# Side-Chain Edits in a Nanobody Designed Against a TIM Barrel Protein

The target was a xylose isomerase-like TIM barrel domain-containing protein from Pirellulaceae.

Target sequence: MRRIGFSTGALAKSDFREGIRLQLSIANAIELSALREDELDPLVSALPRLELRSFDYVSFHAPSNLSNWSEADLVSRLRTLPNNISTIVVHPNIIQDFQIWRTLGDRLSIENMDQRYEVGRTSKELEIYFENLPEARFCFDIGHARQIDPTMSIAKQLLRDYEGRLSEIHISEVDAESHHCMISSITCKAFQRILADVDQGIPAIIESVVVPSDITEEFQMVQFSFCEPSCDKVKPGSSSVPM

Starting nanobody, numbered sequentially along the chain: QVQLQESGGGLVQAGGSLRLSCAASGNIKRFAVMGWYRQAPGKERELVASITVGGRTNYADSVKGRFTISRDNAKNTVYLQMNSLKPEDTAVYYCAAARKYLPPGGVAGPSDMKYWGQGTQVTVSS

Backbone model:
């Protein structure tokens, strides 16, 4: 079975304890998000006491932007993450001095970006990062890729070029304003064409912003997004769902 | 469906060299790790050398300094250069690959590999 869970940012923003609690009974993967600089130290300090034993995969999302810290300040903090944190997801736009980031080794995972950014959106734009960070892995955000190119050609090329680097999949509906929403039926079918071939050992992290009553529905929609297009699982909201 | 084909095995005198090649039927950038494993009669299959998609290598202690693994993405081929060969290097050598990722800093053992070649015999005479 594929390991699937939510980012804590999608469920509870900076309240990472609530983000853990809300998915404990359903998820077996989790991403601990510190999307702003001021969220990082509280989360790192809390790590030893967090209840993470039920998750078979734990990743960490670094701050999306640097305003007060240097890259060295951020990387020095990220290096303190314990070994049970398998993956450290970083947006390419904050990577300027490759030598500093190289010290994270193969825990570093670089994510393809959404349309708000001028770097890291496509295979070509990611080349310089993997050329200079040869041990780095790839966090494939299929929602970003679909926003950039609804035909999914960019998504297919990203996997063709970087599948061997995959650490995890980020998945959500991404609207024109780059908001992370619940996955529509049309988007789910587009995802199936791409994700059915992704190795079952690659975990998925849901970034859809949902209220607690929608967690189960969105989790099931993500499960369905990894099925072959002929998958016979019942989609959420289509009809009465048997047990 | 990925196929792996080894070549370059044979008989060699102790102290000699051999170069093994593993040609893949598809794009080797799809694999997180590729490697060479060997099995001597009556022994379990063991890691010889591995190389990740990013170029990080790992070697069994018994071959460090004598063997070198490398990859050529354009040719979809992984190589094992074996120098200063010893009779105890005699084994069937297998090429293998995996698409899944290891834990950070992990070393790919035989159980981590999904795709295997048929093997090539290396015999080192004393």

All structures and effects were computed rather than measured, with each effect obtained by comparing predicted interfaces.

## Step 1: Arg30Ser

Arg30, in the binder's CDR1, formed a salt bridge with target Glu163. Its replacement by serine was predicted to destabilize the complex severely, and the starting sequence remained the working design. The variant could not be placed reliably on the target. Serine is short and uncharged, so the loss of the ion pair was the likely cause.

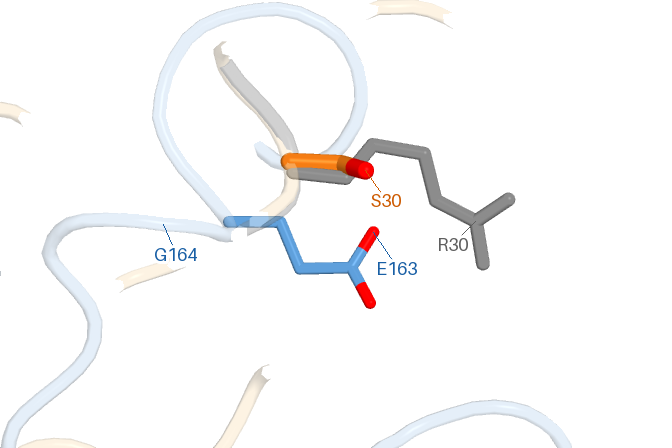
Arg30Ser is overlaid on the earlier pose near target Glu163 and Gly164, with the old side chain in gray, the new one in orange and target residues in blue. In every panel, a dashed line is a polar contact in that particular model; the description keeps to bonds found in a majority of the models.

## Step 2: Lys100Val

Binder Lys100, in CDR3, only grazed target Asp199. Valine here seemed to diminish predicted affinity greatly and was discarded. No dependable binding arrangement emerged. A branched, nonpolar side chain may have been a poor neighbour for the carboxylate, to which it could offer neither charge nor a hydrogen bond.

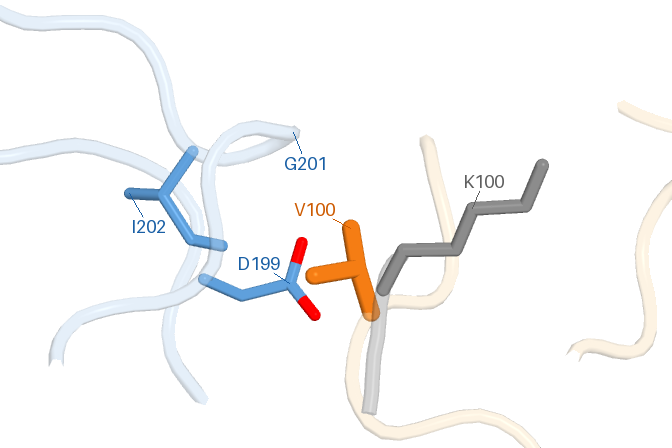
Lys100Val is shown with target Asp199, Gly201 and Ile202.

## Step 3: Ala32Thr, Gly54Ala, Lys100Met and Gly105Ser

Binder Ala32 (CDR1), Gly54 (CDR2) and Lys100 lay at the edge of contact with target Gly164, Pro134 and Asp199, respectively. Gly105 (CDR3) made a backbone hydrogen bond to target Asp106. There was reason to expect much weaker binding from the four edits, and none was kept. The variant's position on the target was uncertain. Three edits enlarged small residues and the fourth removed a charge, but their effects could not be separated.

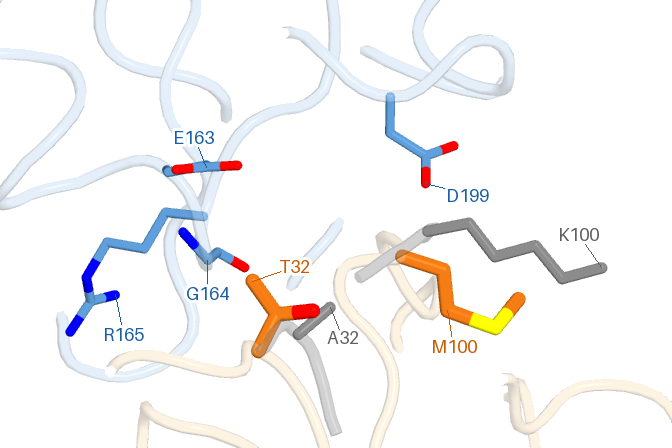
Lys100Met and Ala32Thr are overlaid on the earlier pose near target Glu163, Gly164, Arg165 and Asp199.

## Step 4: Phe31Trp and Gly105Asn

Binder Phe31, in CDR1, brushed target Gly164, while Gly105 held its backbone hydrogen bond to target Asp106. With both edits, the binder likely ranked far below the working design, which was retained. No convincing complex was obtained. The larger indole may not have fitted, or asparagine may have disfavored a loop conformation open to glycine.

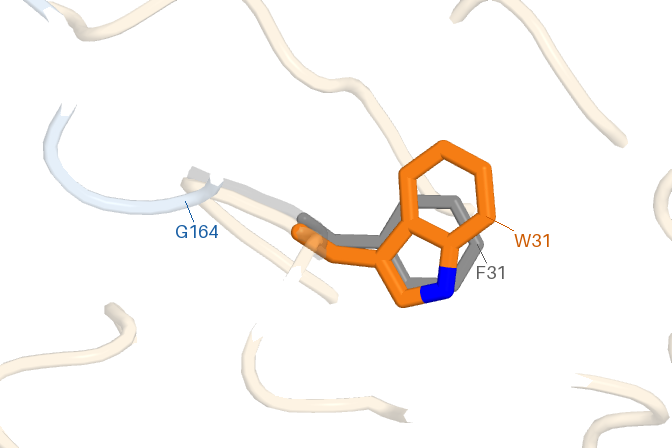
Phe31Trp is shown beside target Gly164.

## Step 5: Lys100Ser and Leu102Val

In the binder's CDR3, Lys100 and Leu102 made only marginal contact with target Asp199 and Arg137, respectively. The two edits were predicted to stabilize the complex and were carried into the working design.

Ser100 hydrogen-bonded to target Asp199 and rested against Gly201, whereas Val102 had no lasting contact. Elsewhere, binder Arg30 gained packing against target Glu163, and binder Pro104 against target Asp106. A short hydroxyl side chain plausibly met the carboxylate better than a long, flexible lysine or the nonpolar valine of step 2, although Leu102Val may have shared in the gain.

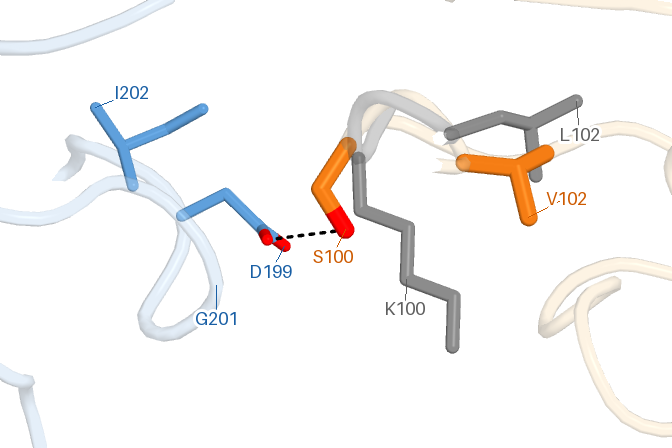
Lys100Ser and Leu102Val are shown with target Asp199, Gly201 and Ile202.

## Step 6: Val53Trp

Binder Val53, in CDR2, sat against target Gly164 and Arg165. Tryptophan seemed to reduce modelled affinity sharply, so valine stayed. The variant had no well-defined binding mode. A surface that already met a compact valine probably lacked room for a double ring.

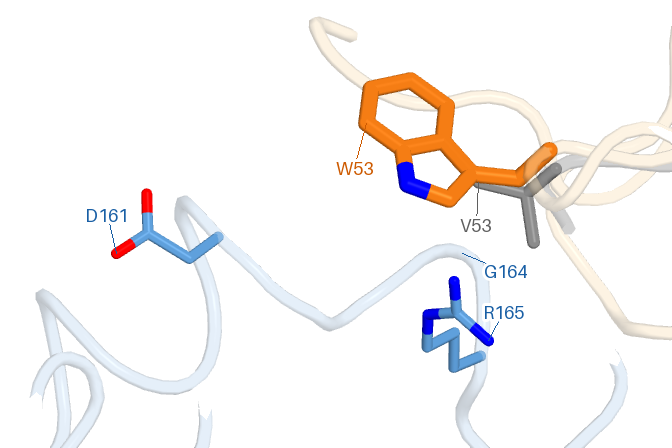
Val53Trp is overlaid on the earlier pose near target Asp161, Gly164 and Arg165.

## Step 7: Val53Leu, Gly54Phe, Arg56Asn and Gly105Ser

In CDR2, binder Val53 contacted target Gly164 and Arg165, Gly54 skimmed Pro134 and Arg165, and Arg56 formed a salt bridge with Asp106. Binder Gly105 now only just reached target Asp106. The combination was expected to make binding far weaker and was dropped. Its placement was unresolved. Added bulk at positions 53 and 54 was one plausible cause, though the removal of the arginine and the change in CDR3 confounded that reading.

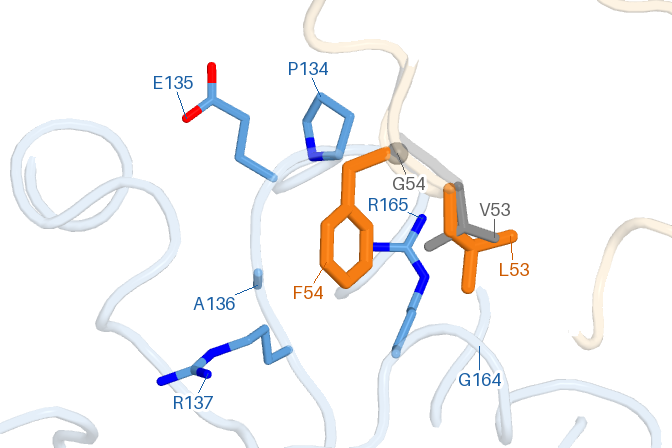
Gly54Phe and Val53Leu are overlaid on the earlier pose near target Pro134 through Arg137, Gly164 and Arg165.

## Step 8: Arg30Tyr, Val53Ile, Ser100Ala and Val102Thr

Binder Arg30 paired with target Glu163, Val53 lay against Gly164 and Arg165, and Ser100 engaged Asp199 and Gly201. Binder Val102 had no regular partner. The edited binder was predicted to rank well below the working design and was set aside. No trustworthy pose was found. Tyrosine lacks arginine's charge and alanine lacks serine's hydroxyl, so the simultaneous loss of two links to acidic residues may have been responsible.

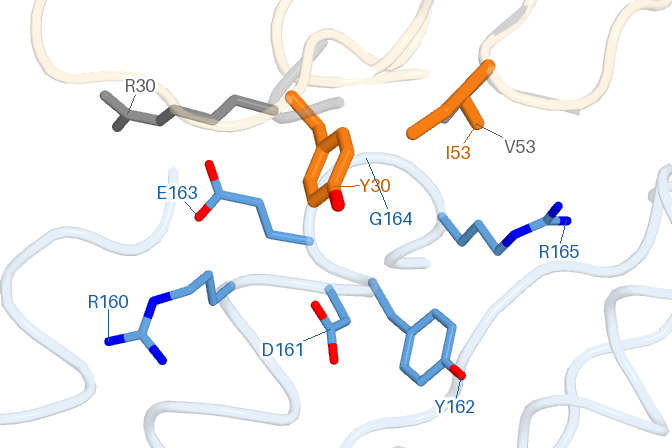
Arg30Tyr and Val53Ile are overlaid on the earlier pose near target Arg160 through Arg165.

## Step 9: Pro103Lys

Binder Pro103, in CDR3, made no persistent contact with the target. Lysine stabilized the modelled complex and joined the working design. It had no persistent contact either, so its contacts did not explain the gain. Releasing the proline's backbone constraint may have helped neighbouring residues settle.

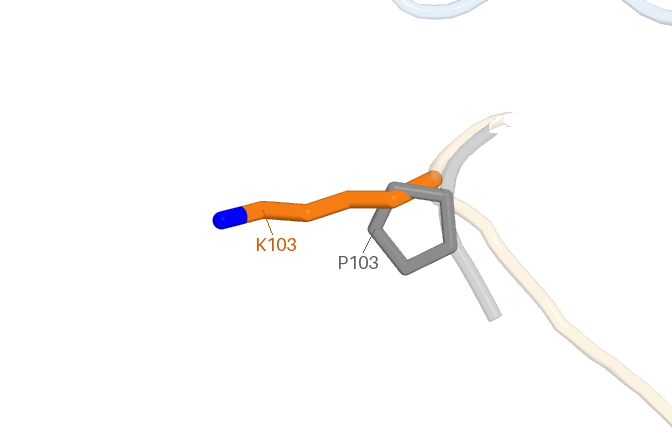
Pro103Lys is shown with no target residue close enough to be drawn.

## Step 10: Arg30Leu, Ser100Pro, Tyr101Arg and Gly106Pro

Binder Arg30 bridged to target Glu163, and Ser100 bonded to Asp199 while touching Gly201 and Ile202. In CDR3, binder Tyr101 hydrogen-bonded to target Asp106 and leaned on Arg137, and binder Gly106 grazed target Asp106. Together the edits seemed to lower predicted affinity drastically, and all were rejected. The binder could not be positioned with confidence. Three interacting side chains had been removed and two prolines introduced into one loop, leaving several possible causes.

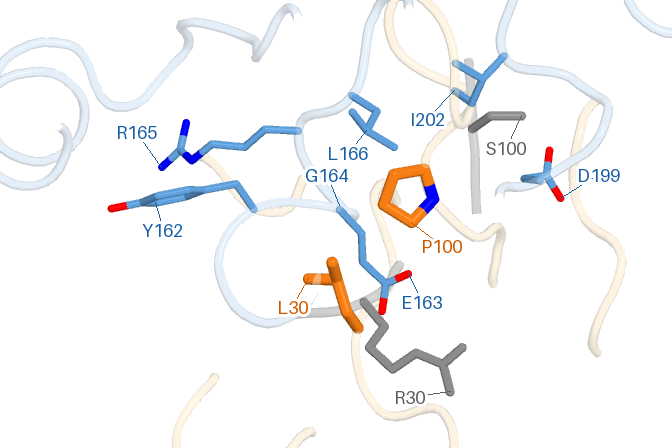
Arg30Leu and Ser100Pro are overlaid on the earlier pose near target Tyr162 through Leu166, Asp199 and Ile202.

## Step 11: Gly54Arg and Ser100Arg

Binder Gly54 lightly touched target Pro134, Glu135 and Arg165, while Ser100 contacted Asp199, Gly201 and Ile202. There was reason to expect that two arginines would weaken binding greatly, and the working design was unchanged. No reliable complex resulted. Each arginine had an acidic target residue nearby, but its size may have outweighed any electrostatic benefit.

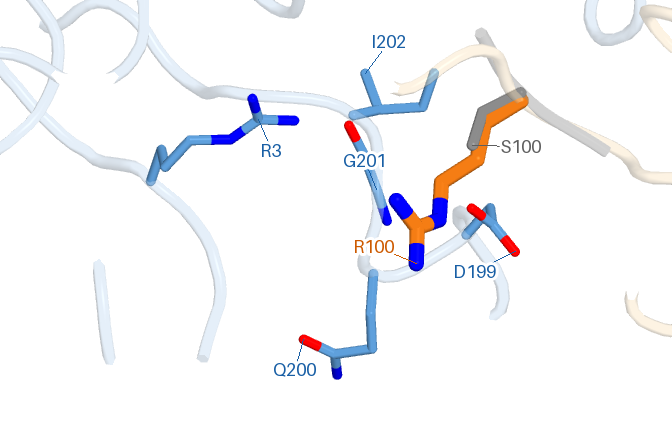
Ser100Arg is overlaid on the earlier pose near target Arg3 and Asp199 through Ile202.

## Step 12: Arg99Ile

Binder Arg99, in CDR3, formed a salt bridge with target Glu163, hydrogen-bonded to the backbone of Asp197 and lay against Asp199. With isoleucine, the binder likely ranked far beneath the working design, so arginine was kept.

Ile99 preserved only the packing against target Asp199, and binder Ser100 lost its contact with target Gly201. The guanidinium group apparently tied two parts of the target surface to CDR3 and helped position the next residue, which a hydrocarbon side chain could not do.

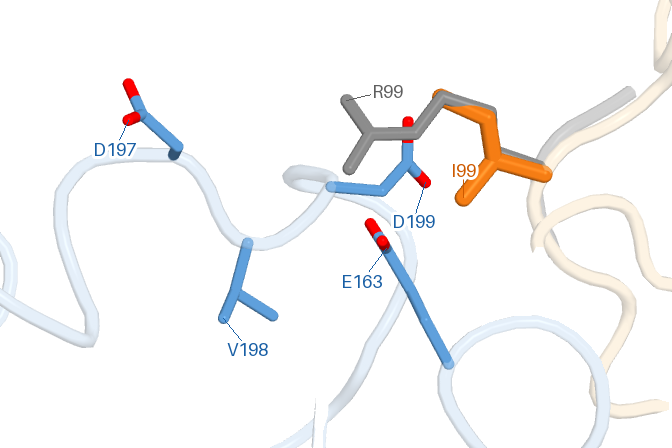
Arg99Ile is shown with target Glu163, Asp197, Val198 and Asp199.

## Step 13: Arg30Lys and Tyr101Asn

Binder Arg30 both packed against and ion-paired with target Glu163, while Tyr101 engaged target Asp106 and Arg137. The edits were predicted to destabilize the complex and were not adopted.

Lys30 kept the packing but not the salt bridge, suggesting that positive charge alone did not reproduce arginine's reach and geometry. Asn101 lost the hydrogen bond and scarcely reached target Arg137, as might be expected without the aromatic ring. Either change could have accounted for the decline.

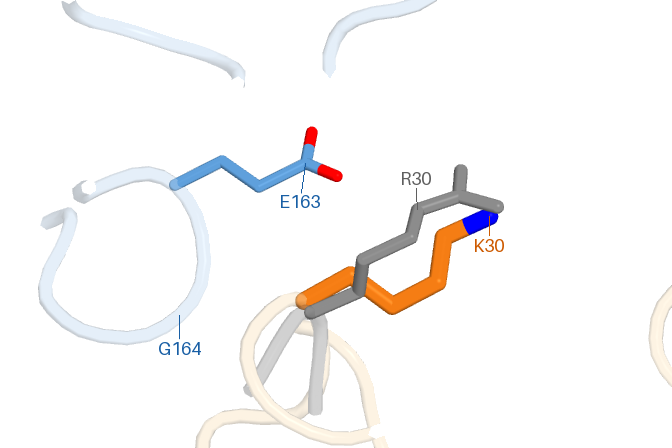
Arg30Lys is shown with target Glu163 and Gly164.

## Step 14: Gly54Ser

Binder Gly54 lay just within reach of target Pro134, Glu135 and Arg165. Serine seemed to diminish computed affinity greatly and was discarded. It still brushed Pro134 and Glu135, though no longer Arg165, a change too small to explain the outcome. Since the variants carrying alanine, phenylalanine or arginine here also fared poorly, the position may have required glycine's minimal size or backbone freedom.

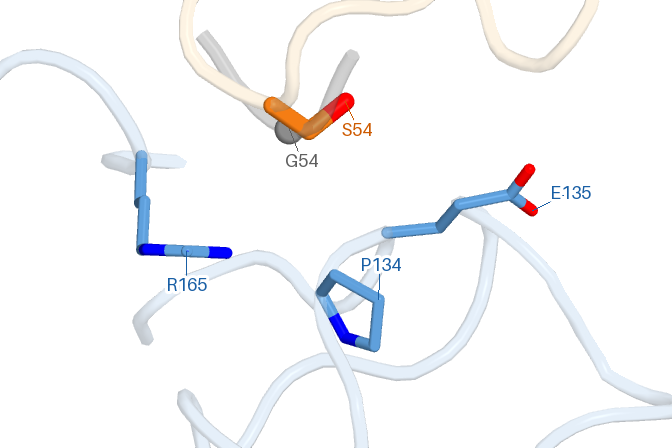
Gly54Ser is shown with target Pro134, Glu135 and Arg165.

## Step 15: Ser100Asn, Pro104Ser, Gly105Arg and Gly106Ser

Binder Ser100 contacted target Asp199, Gly201 and Ile202, and Pro104 rested on target Arg107. Binder Gly105 made a backbone hydrogen bond to target Asp106, which binder Gly106 also skimmed. These CDR3 edits were expected to weaken binding and were not carried forward.

Asn100 retained only the contact with target Gly201, and binder positions 104 to 106 had no steady partners. In CDR1, binder Asn27 gained a hydrogen bond to the backbone of target Arg160, and Lys29 a salt bridge with target Asp161. These additions apparently did not offset the loosening of CDR3.

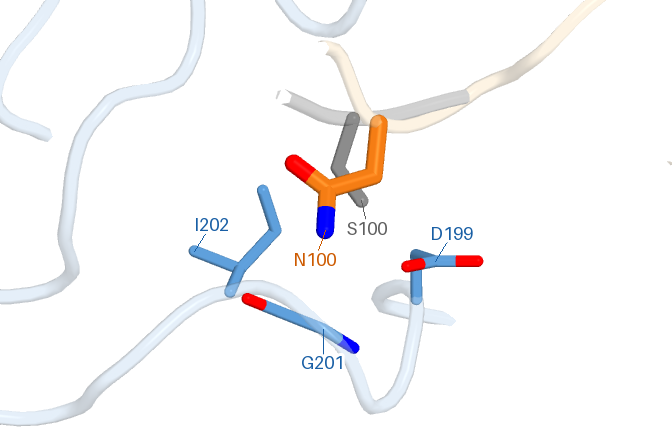
Ser100Asn is shown with target Asp199, Gly201 and Ile202.

## Step 16: Val33Ile, Arg56Leu, Gly106Ala and Val107Ile

Binder Arg56 formed a salt bridge with target Asp106 and lay against Glu135, and binder Gly106 grazed target Asp106. Binder Val33 (CDR1) and Val107 (CDR3) had no sustained contacts. With these edits, the binder likely ranked above the working design, and it took that design's place.

Leu56 packed against target Asp106 and Glu135, Ala106 remained a marginal contact, and neither isoleucine engaged the target steadily. The salt bridge was thus dispensable in this combination, perhaps because an exposed ion pair contributes little. The conservative edits may also have firmed up the loops, so no single edit could be credited.

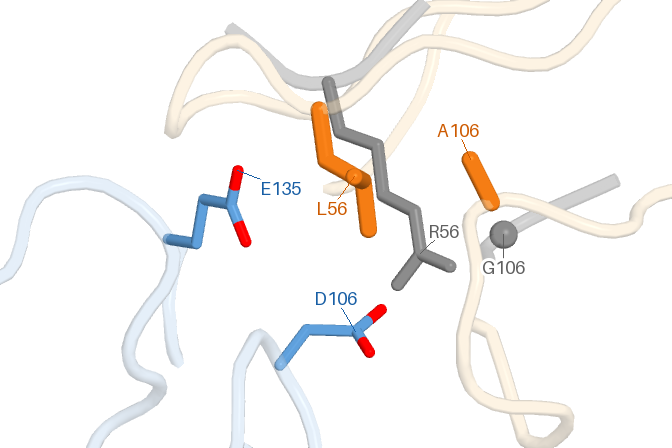
Arg56Leu and Gly106Ala are shown with target Asp106 and Glu135.

## Step 17: Ala32Leu

Binder Ala32 made slight contact with target Gly164. Leucine was predicted to destabilize the complex strongly, so alanine was retained. The variant lacked a credible pose. Crowding was the likely reason, consistent with the poor result for the threonine-containing variant in step 3.

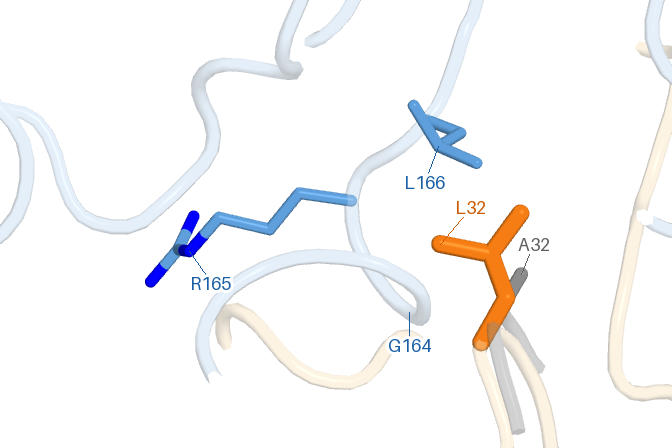
Ala32Leu is overlaid on the earlier pose near target Gly164, Arg165 and Leu166.

## The Final Design and the Target's Preferences

The best design was that of step 16, carrying Val33Ile, Arg56Leu, Lys100Ser, Leu102Val, Pro103Lys, Gly106Ala and Val107Ile. Its interface was modelled with confidence, and it was predicted to bind far better than the starting nanobody.

Final sequence: QVQLQESGGGLVQAGGSLRLSCAASGNIKRFAIMGWYRQAPGKERELVASITVGGLTNYADSVKGRFTISRDNAKNTVYLQMNSLKPEDTAVYYCAAARSYVKPGAIAGPSDMKYWGQGTQVTVSS

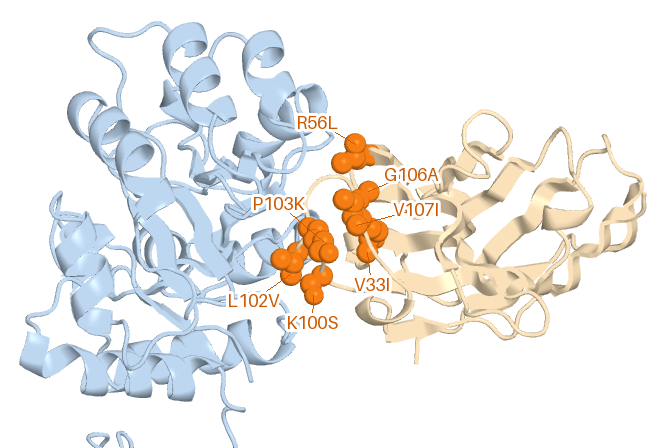
The final complex is shown with the target in pale blue, the binder in pale orange and side chains that differ from the start as orange spheres.

The predictions favored arginines at binder positions 30 and 99, both paired with target Glu163, with Arg99 also bonding to the backbone of target Asp197. At position 100 they favored a small hydrogen-bond donor, serine, against target Asp199, Gly201 and Ile202. Binder Tyr101 spanned target Asp106 and Arg137, Pro104 rested on target Ser86 and Arg107, and Gly105 bonded through its backbone to target Asp106. These three appeared worth keeping, although they were changed only alongside other edits.

Along target Gly164 and Arg165, the predictions favored compact binder residues: Ala32, Val53 and Gly54. Leucine was accommodated at position 56, against target Asp106 and Glu135, and binder positions 33, 102, 103 and 107 accepted changes without steady target contact. The predictions argued against enlarging positions 32, 53 or 54, replacing Arg30 or Arg99, and placing a bulky or nonpolar side chain at position 100.